Our starting design is a 75-residue minibinder that lays its second and third helices against a DUF3168 domain-containing protein from Candidatus Mesenet, or possibly one domain of that protein. Every structure and binding outcome here comes from computation, not from an experiment.

The target's sequence: MSSISKILSELHNTVLKSLKEDSNIKNCIASIYDHLPKNPSLPYISMRIVDYQEISLMPESVLKAKLVFGIYSFHMQSLFEIMENVGKVVSSLNFKHLDYKAVLLNNGTAGQHDDVLYALMNFNILLKEKCDRI

The starting binder's sequence: MSKKVLISKAFEVIKESEKLATKLDDEPAEVYDFKLEPSKKYIKEQAAKGGSKEVFQAELDYLQKMLRYIKKLLQ

Here is the predicted structure of the unmutated complex.
Amino acid sequence: MSSISKILSELHNTVLKSLKEDSNIKNCIASIYDHLPKNPSLPYISMRIVDYQEISLMPESVLKAKLVFGIYSFHMQSLFEIMENVGKVVSSLNFKHLDYKAVLLNNGTAGQHDDVLYALMNFNILLKEKCDRI
Amino acid sequence: MSKKVLISKAFEVIKESEKLATKLDDEPAEVYDFKLEPSKKYIKEQAAKGGSKEVFQAELDYLQKMLRYIKKLLQ
């Protein structure tokens, strides 16, 4: 398996690109952040790879990553719309070098801080390099 | 062995691998199910577009290797 950092980089870049290019996402958010600025523009999505583990089961290793999206909006309907579109994007990612399986975890969180509504979406993502095909 | 026989045998190996994987601990089971899905999809795609005998032989070899590892874990 290629280095873990190379796989995580492809995961990060592919997810970020897919969110930025999705027409439904573009229509419902101001910004996507992989690091949160001091004054983020709402509504926004934050994304982080928060955990990873290599699983060495022959014939090839698999990487299991946990990907967390924070979704922040002034409005409940906007929040739900963004959540739906994030789920659709994650379910249809196109990796150049990876096979993947994403599972949305049932332990999401939603709440409110001042006038800002938020939701957390947690995904487990299995990743492996695509086999060389003849 | 004919292309049709190779495809049939590949699906038999996948089915046996899926069955045996249910006997593994949760993490290995999840991993082998994940490895089997792209291979299953690839064989279906290649069968539909008239893939070569060599393609199916290579995939069968990979699948048989994976089945041997699953069996090792169950010993």

On binder helix 2, Val31 and Phe34 rest on the target's strands, while Tyr32 and Lys35 hydrogen-bond to the backbone of the target loop running from Leu57 to Glu60. Helix 3 meets the same loop around Pro59, and its Glu59 pairs with the target's Arg133. We compare each mutant with the baseline, the best design so far.

We begin with Met66 to Ala, which is expected to lower affinity sharply. The methionine, on helix 3, lies against the target's Pro59, and with alanine the binder has no reliable placement. Shortening the side chain may leave a gap, though that contact alone hardly explains so large an effect.

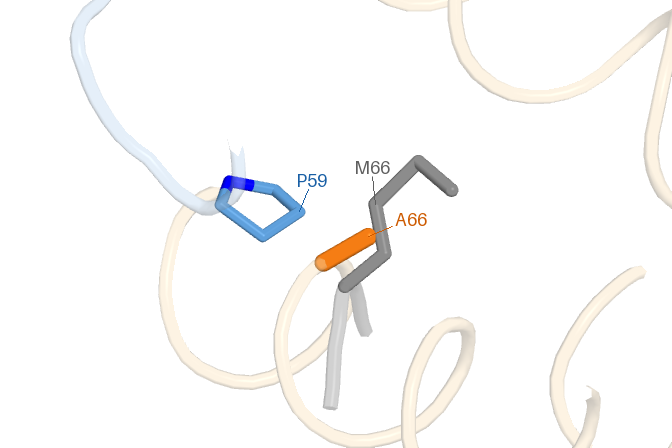
Met66 to Ala beside the target's Pro59, with the old side chain in gray, the new one in orange and target residues in blue. Only one of the repeated predictions is pictured each time, with dashes for its possible hydrogen bonds; the text counts only contacts that most of the models share.

For Glu30 to Asn, Val31 to Ile and Lys35 to Gln together, the predicted verdict is strongly unfavorable. Position 30 trades a salt bridge with the target's Lys64 for a hydrogen bond to Lys101. Isoleucine keeps valine's partners, while glutamine holds the target's backbone at Glu60 but lets go at Leu57. We cannot separate these effects.

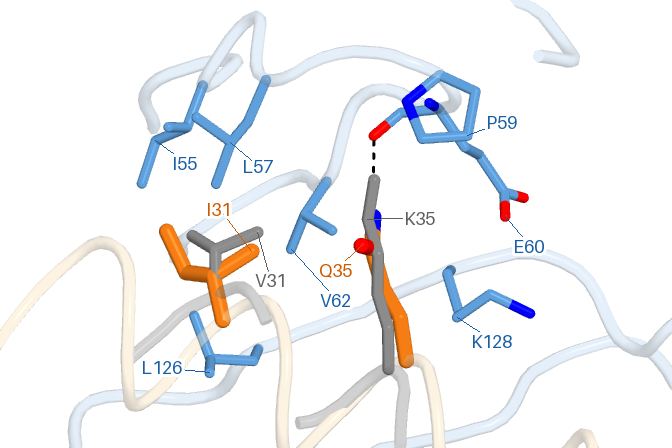
Lys35 to Gln and Val31 to Ile, with target residues including Ile55, Leu57, Glu60 and Val62.

Here is the binder carrying Val55 to Ala, Glu59 to Asp and Leu73 to Arg, all on helix 3, and it roughly matches the baseline in predicted binding. Position 55 only grazes the target either way, aspartate preserves the salt bridge to the target's Arg133, and arginine settles against Leu57. Keeping the charge pair may explain the tolerance.

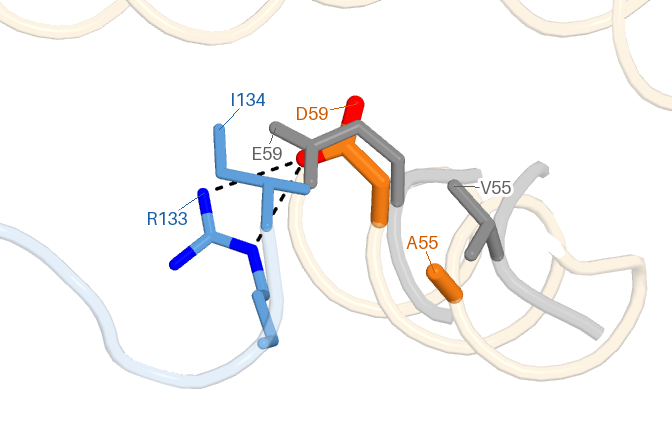
Glu59 to Asp and Val55 to Ala near the target's Arg133 and Ile134.

With Tyr32 to Leu, the computed call is much weaker binding. Tyrosine rests on the target's Leu57 and hydrogen-bonds to the backbone of Met58. Leucine has no hydroxyl and scarcely reaches Leu57. This lone substitution suggests that the loop needs tyrosine's reach, its polar tip, or both.

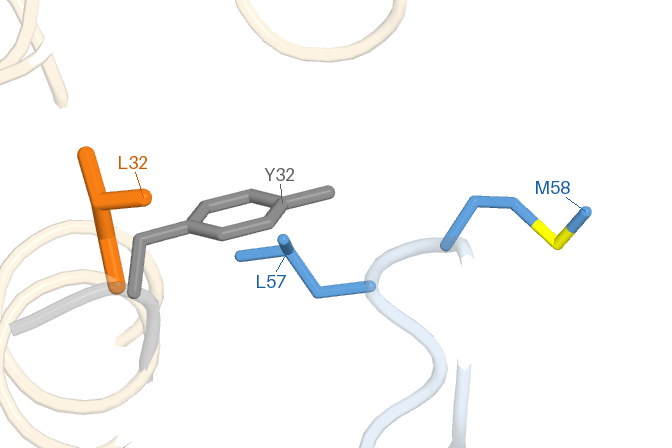
Tyr32 to Leu beside the target's Leu57 and Met58.

Combine Glu27 to Asn, Glu54 to Leu and Tyr62 to Glu, and predicted affinity falls far below the baseline. No dependable pose emerges. Glu27 had touched the target's Ile55, Glu54 had no steady partner, and Tyr62 had covered the target's Pro59 and hydrogen-bonded to Glu60. Swapping that ring for an acid beside another acid is a plausible culprit, but it is not isolated.

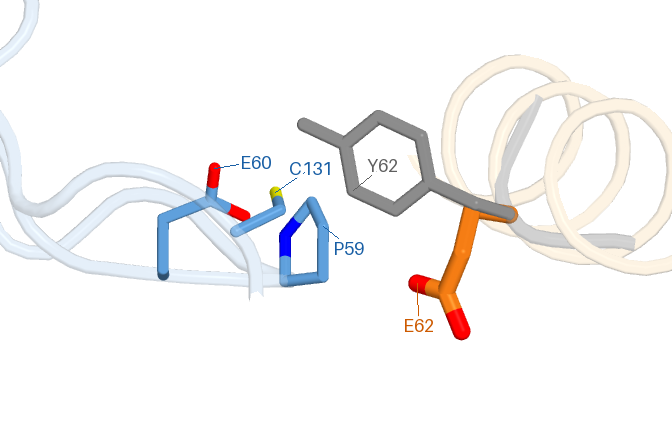
Tyr62 to Glu, laid onto the earlier pose, with the target's Pro59, Glu60 and Cys131.

The Pro28 to Ala mutant should bind more tightly than the baseline. Proline sits against the target's Leu57 and alanine only brushes it, so contacts do not explain the gain. Alanine favors helices and may let helix 2 settle better. We carry this substitution forward as the new baseline.

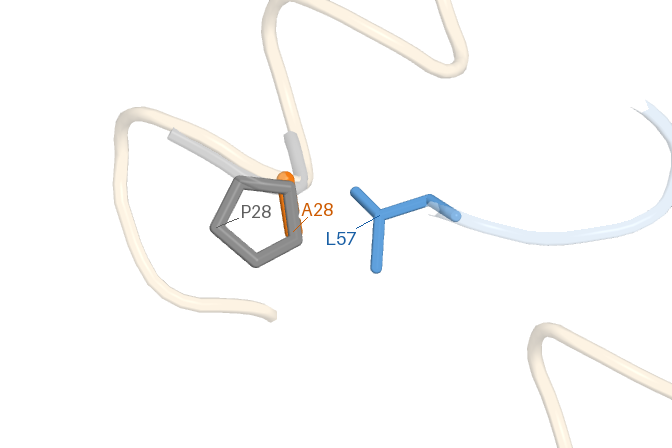
Pro28 to Ala beside the target's Leu57.

Making Lys35 to Leu, Tyr42 to Arg and Met66 to Ala together is expected to leave affinity about intact. Leucine retains lysine's packing but loses its hydrogen bonds to the target loop. Arginine replaces packing on the target's Arg133 with backbone hydrogen bonds to Arg133 and Ile134, perhaps compensating. Ala66 still touches the target's Pro59, so its earlier cost evidently depends on context. The baseline stays.

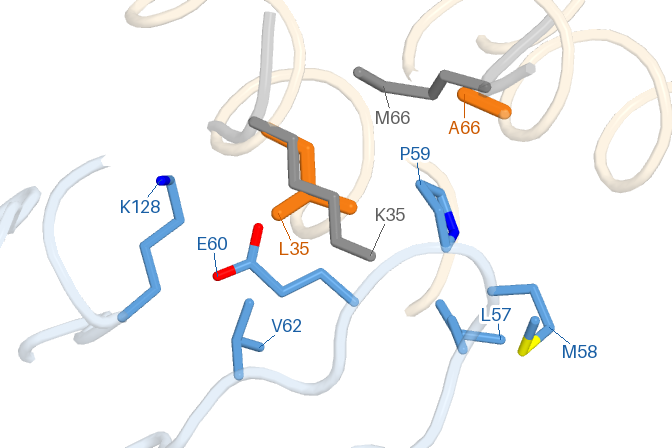
Lys35 to Leu and Met66 to Ala, with target residues including Pro59, Glu60, Val62 and Lys128.

Looking at Lys35 to Phe, Tyr62 to Ile and Tyr69 to Phe, the modelled verdict is heavily unfavorable. Both phenylalanines pack against the target loop, but position 35 loses its backbone hydrogen bonds and Ile62 leaves the target's Pro59 and Glu60. The previous mutant survived without those bonds at 35, which casts suspicion on position 62 without proving it.

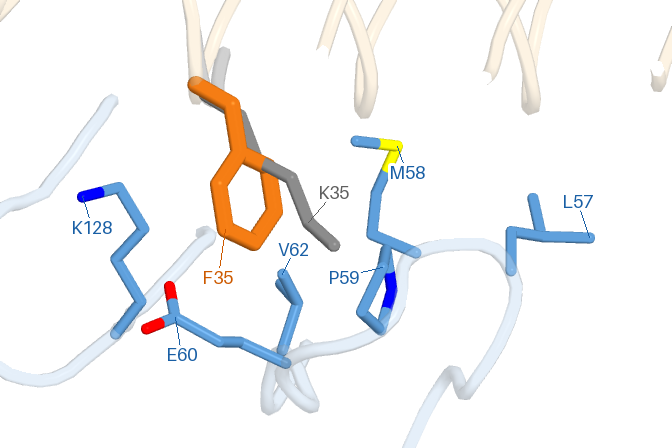
Lys35 to Phe among the target's Leu57, Met58, Pro59, Glu60, Val62 and Lys128.

Now the binder carries Val31 to Ala, Phe34 to Arg and Met66 to Tyr, and it is predicted to trail the baseline badly. Its position on the target becomes uncertain. Val31 had covered the target's Ile55, Leu57 and Val62, Phe34 had lain between Val62, Leu126, Lys101 and Lys128, and Met66 had met Pro59. Less hydrophobic packing and a positive charge near lysines could both contribute.

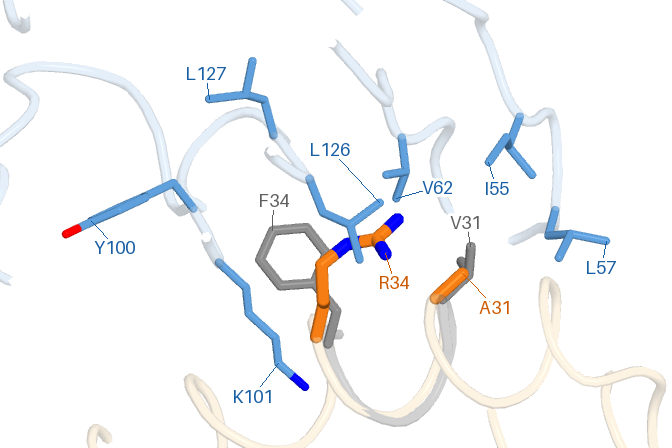
Phe34 to Arg and Val31 to Ala, laid onto the earlier pose, with target residues including Ile55, Val62, Lys101 and Leu126.

For Tyr42 to Glu, the call is greatly weakened binding in the prediction. Tyrosine on helix 2 leans on the target's Arg133, and with glutamate no convincing pose remains. Simple charge pairing would suggest the opposite result. Since arginine was tolerated here in combination, the position may need a larger side chain, or may disfavor an acid.

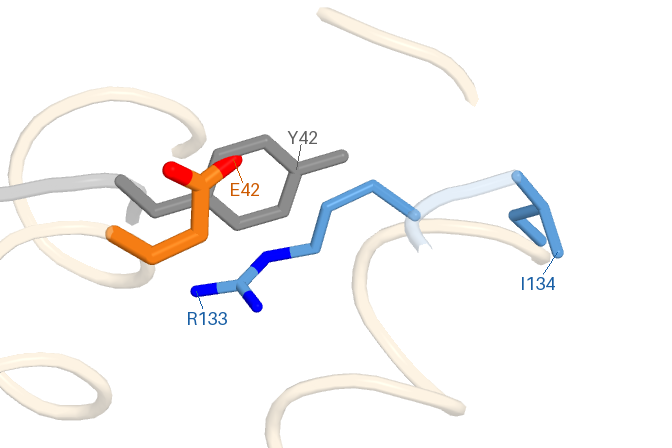
Tyr42 to Glu, laid onto the earlier pose, near the target's Arg133 and Ile134.

After Phe34 to Ile, computed affinity is lower than the baseline's. Isoleucine still meets the target's Val62, Lys101 and the stretch from Leu126 to Lys128, but no longer reaches Asp99 and Tyr100. Being hydrophobic is apparently insufficient, and the broad ring probably fills this surface better.

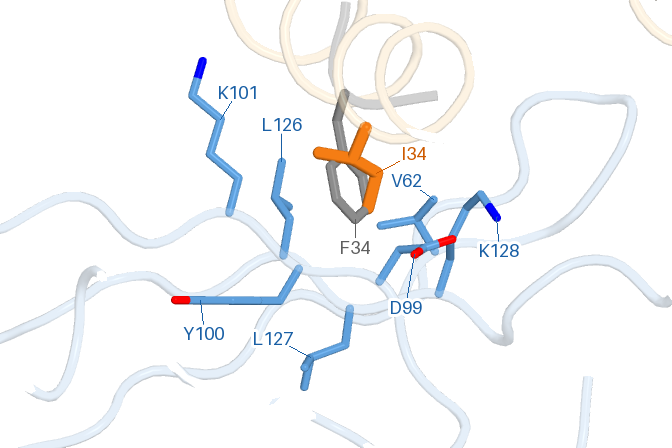
Phe34 to Ile with target residues including Val62, Asp99, Tyr100 and Leu126.

The Val55 to Trp mutant should bind about as well as the baseline. Both side chains touch the target's Ile134. With alanine also tolerated earlier in combination, this looks like an edge position where size matters little, and we keep valine.

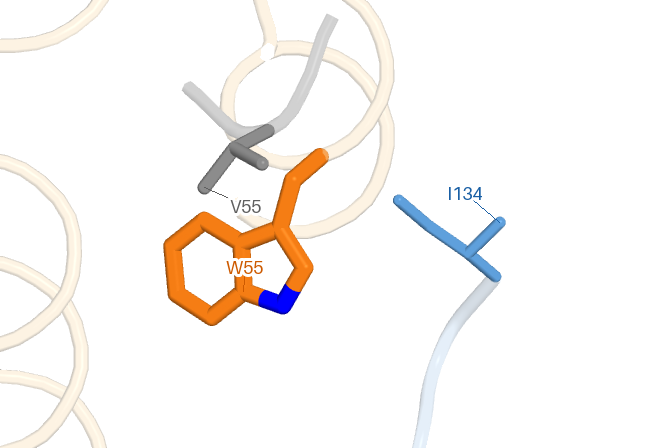
Val55 to Trp beside the target's Ile134.

Substituting Glu30 to Met is expected to leave affinity essentially unchanged. Methionine keeps the packing on the target's Leu126 but cannot form the salt bridge to Lys64. That bridge seems dispensable, perhaps because water competes for the charges.

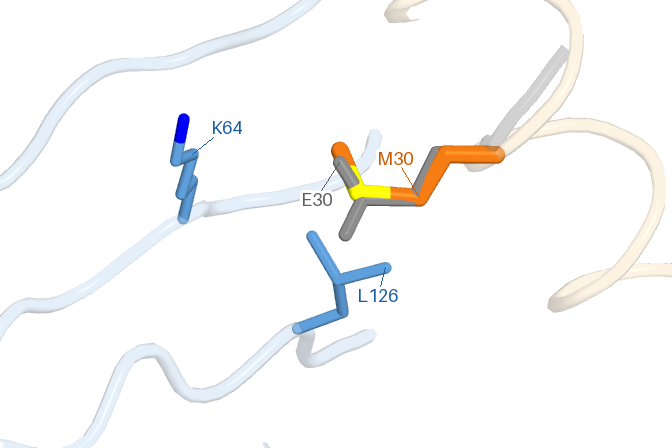
Glu30 to Met with the target's Lys64 and Leu126.

For Tyr32 to Ile, Lys65 to Tyr and Met66 to Phe, the predicted verdict is very unfavorable. Ile32 loses steady contact with the target, including the hydrogen bond to Met58. As before, position 65 skims the target's Pro59 and position 66 rests on it. The binder's Tyr62 also releases the target's Glu60. The result echoes leucine at 32, though the other substitutions may share responsibility.

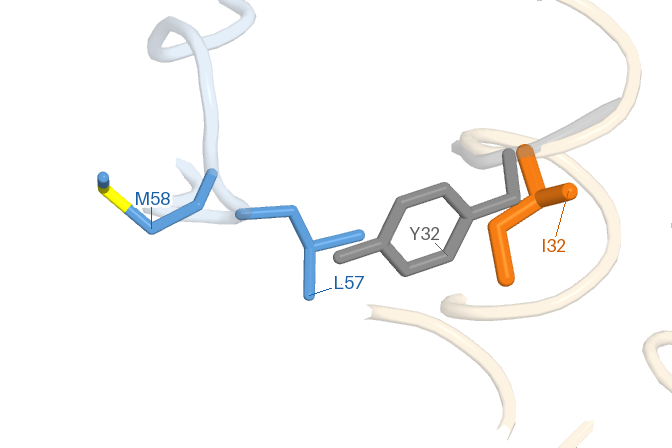
Tyr32 to Ile near the target's Leu57 and Met58.

Carrying Glu27 to Ser, Ala28 to Ser and Met66 to Phe, the binder falls short of the baseline in modelled binding. Ser27 gives up the target's Ile55, Ser28 just grazes Leu57, and Phe66 stays on Pro59. Serines could also loosen helix 2, but no single substitution can be blamed.

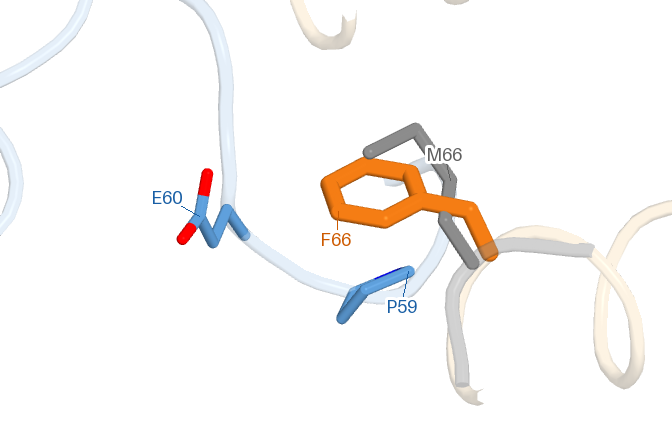
Met66 to Phe with the target's Pro59 and Glu60.

With Glu54 to Leu, the computed call is little change. Glutamate only skims the target's Ile134, and leucine finds no lasting partner. This peripheral substitution was therefore probably not what undid the earlier mutant that combined it with changes at 27 and 62.

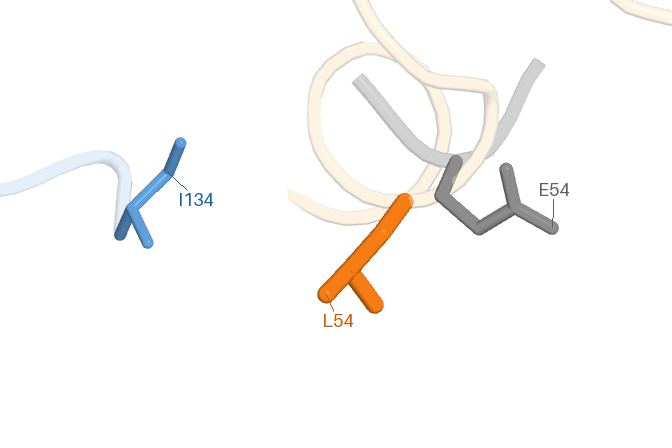
Glu54 to Leu near the target's Ile134.

Put together Pro38 to Val, Tyr42 to Arg and Lys65 to Glu, and predicted affinity rises above the baseline. Valine keeps proline's contact with the target's Asp99 and adds Lys128, and removing a proline may steady helix 2. Arg42 lies against the target's Cys131 and hydrogen-bonds to the backbone of Arg133, despite the nearby like charge. Glu65, like lysine, hardly meets the target's Pro59. The credit belongs to the set, and all three enter the baseline.

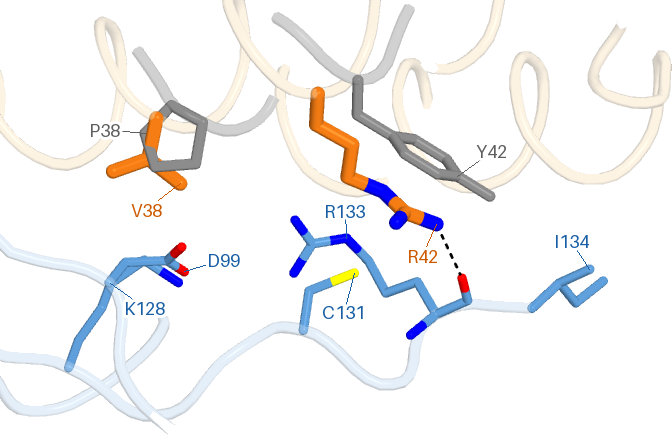
Tyr42 to Arg and Pro38 to Val with the target's Asp99, Lys128, Cys131, Arg133 and Ile134.

The Glu27 to Leu mutant should bind far less tightly than this baseline. Glutamate hydrogen-bonds to the target's Gln53 while resting on Ile55, and with leucine the binder has no well-defined pose. Leucine cannot make that bond. Asparagine and serine also appeared here in weaker mutants, so glutamate's length and charge may both matter.

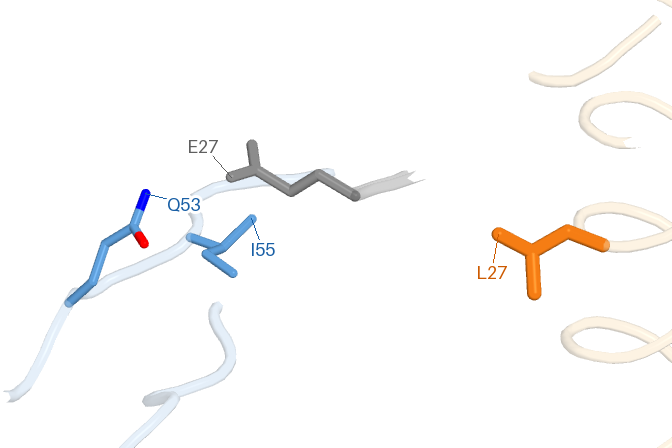
Glu27 to Leu, laid onto the earlier pose, with the target's Gln53 and Ile55.

Our best design therefore carries Pro28 to Ala, Pro38 to Val, Tyr42 to Arg and Lys65 to Glu. It is predicted to bind far better than the starting design, with a confidently modelled interface.

Its sequence: MSKKVLISKAFEVIKESEKLATKLDDEAAEVYDFKLEVSKKRIKEQAAKGGSKEVFQAELDYLQEMLRYIKKLLQ

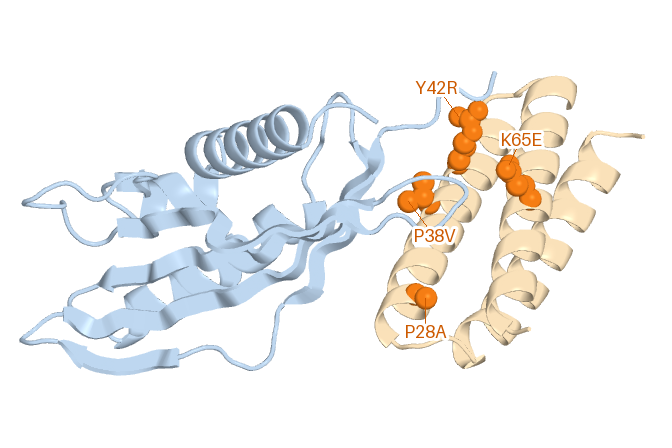
The whole final complex, with the target in pale blue, the binder in pale orange and side chains that differ from the start as orange spheres.

So what does this target want from a binder? On the strands, the predictions favor a broad aromatic ring at binder position 34 and glutamate at 27, with Val31 covering the hydrophobic patch between them. At the target loop, they favor tyrosine at 32, able both to pack and to hydrogen-bond. Tyrosine also looks preferable at 62, although it was only replaced in combinations. Met66 is the safer choice against the target's Pro59, since alanine's effect depends on context.

Near the target's Arg133, the predictions favor arginine or tyrosine at binder position 42, and an acid at 59 maintains the salt bridge. They prefer alanine to proline at 28, and favor Val38, Arg42 and Glu65 as a set. Positions 30, 54 and 55 leave room for variation. What they argue against is leucine at 27, glutamate at 42, and aliphatic side chains in place of the rings at 32 and 34.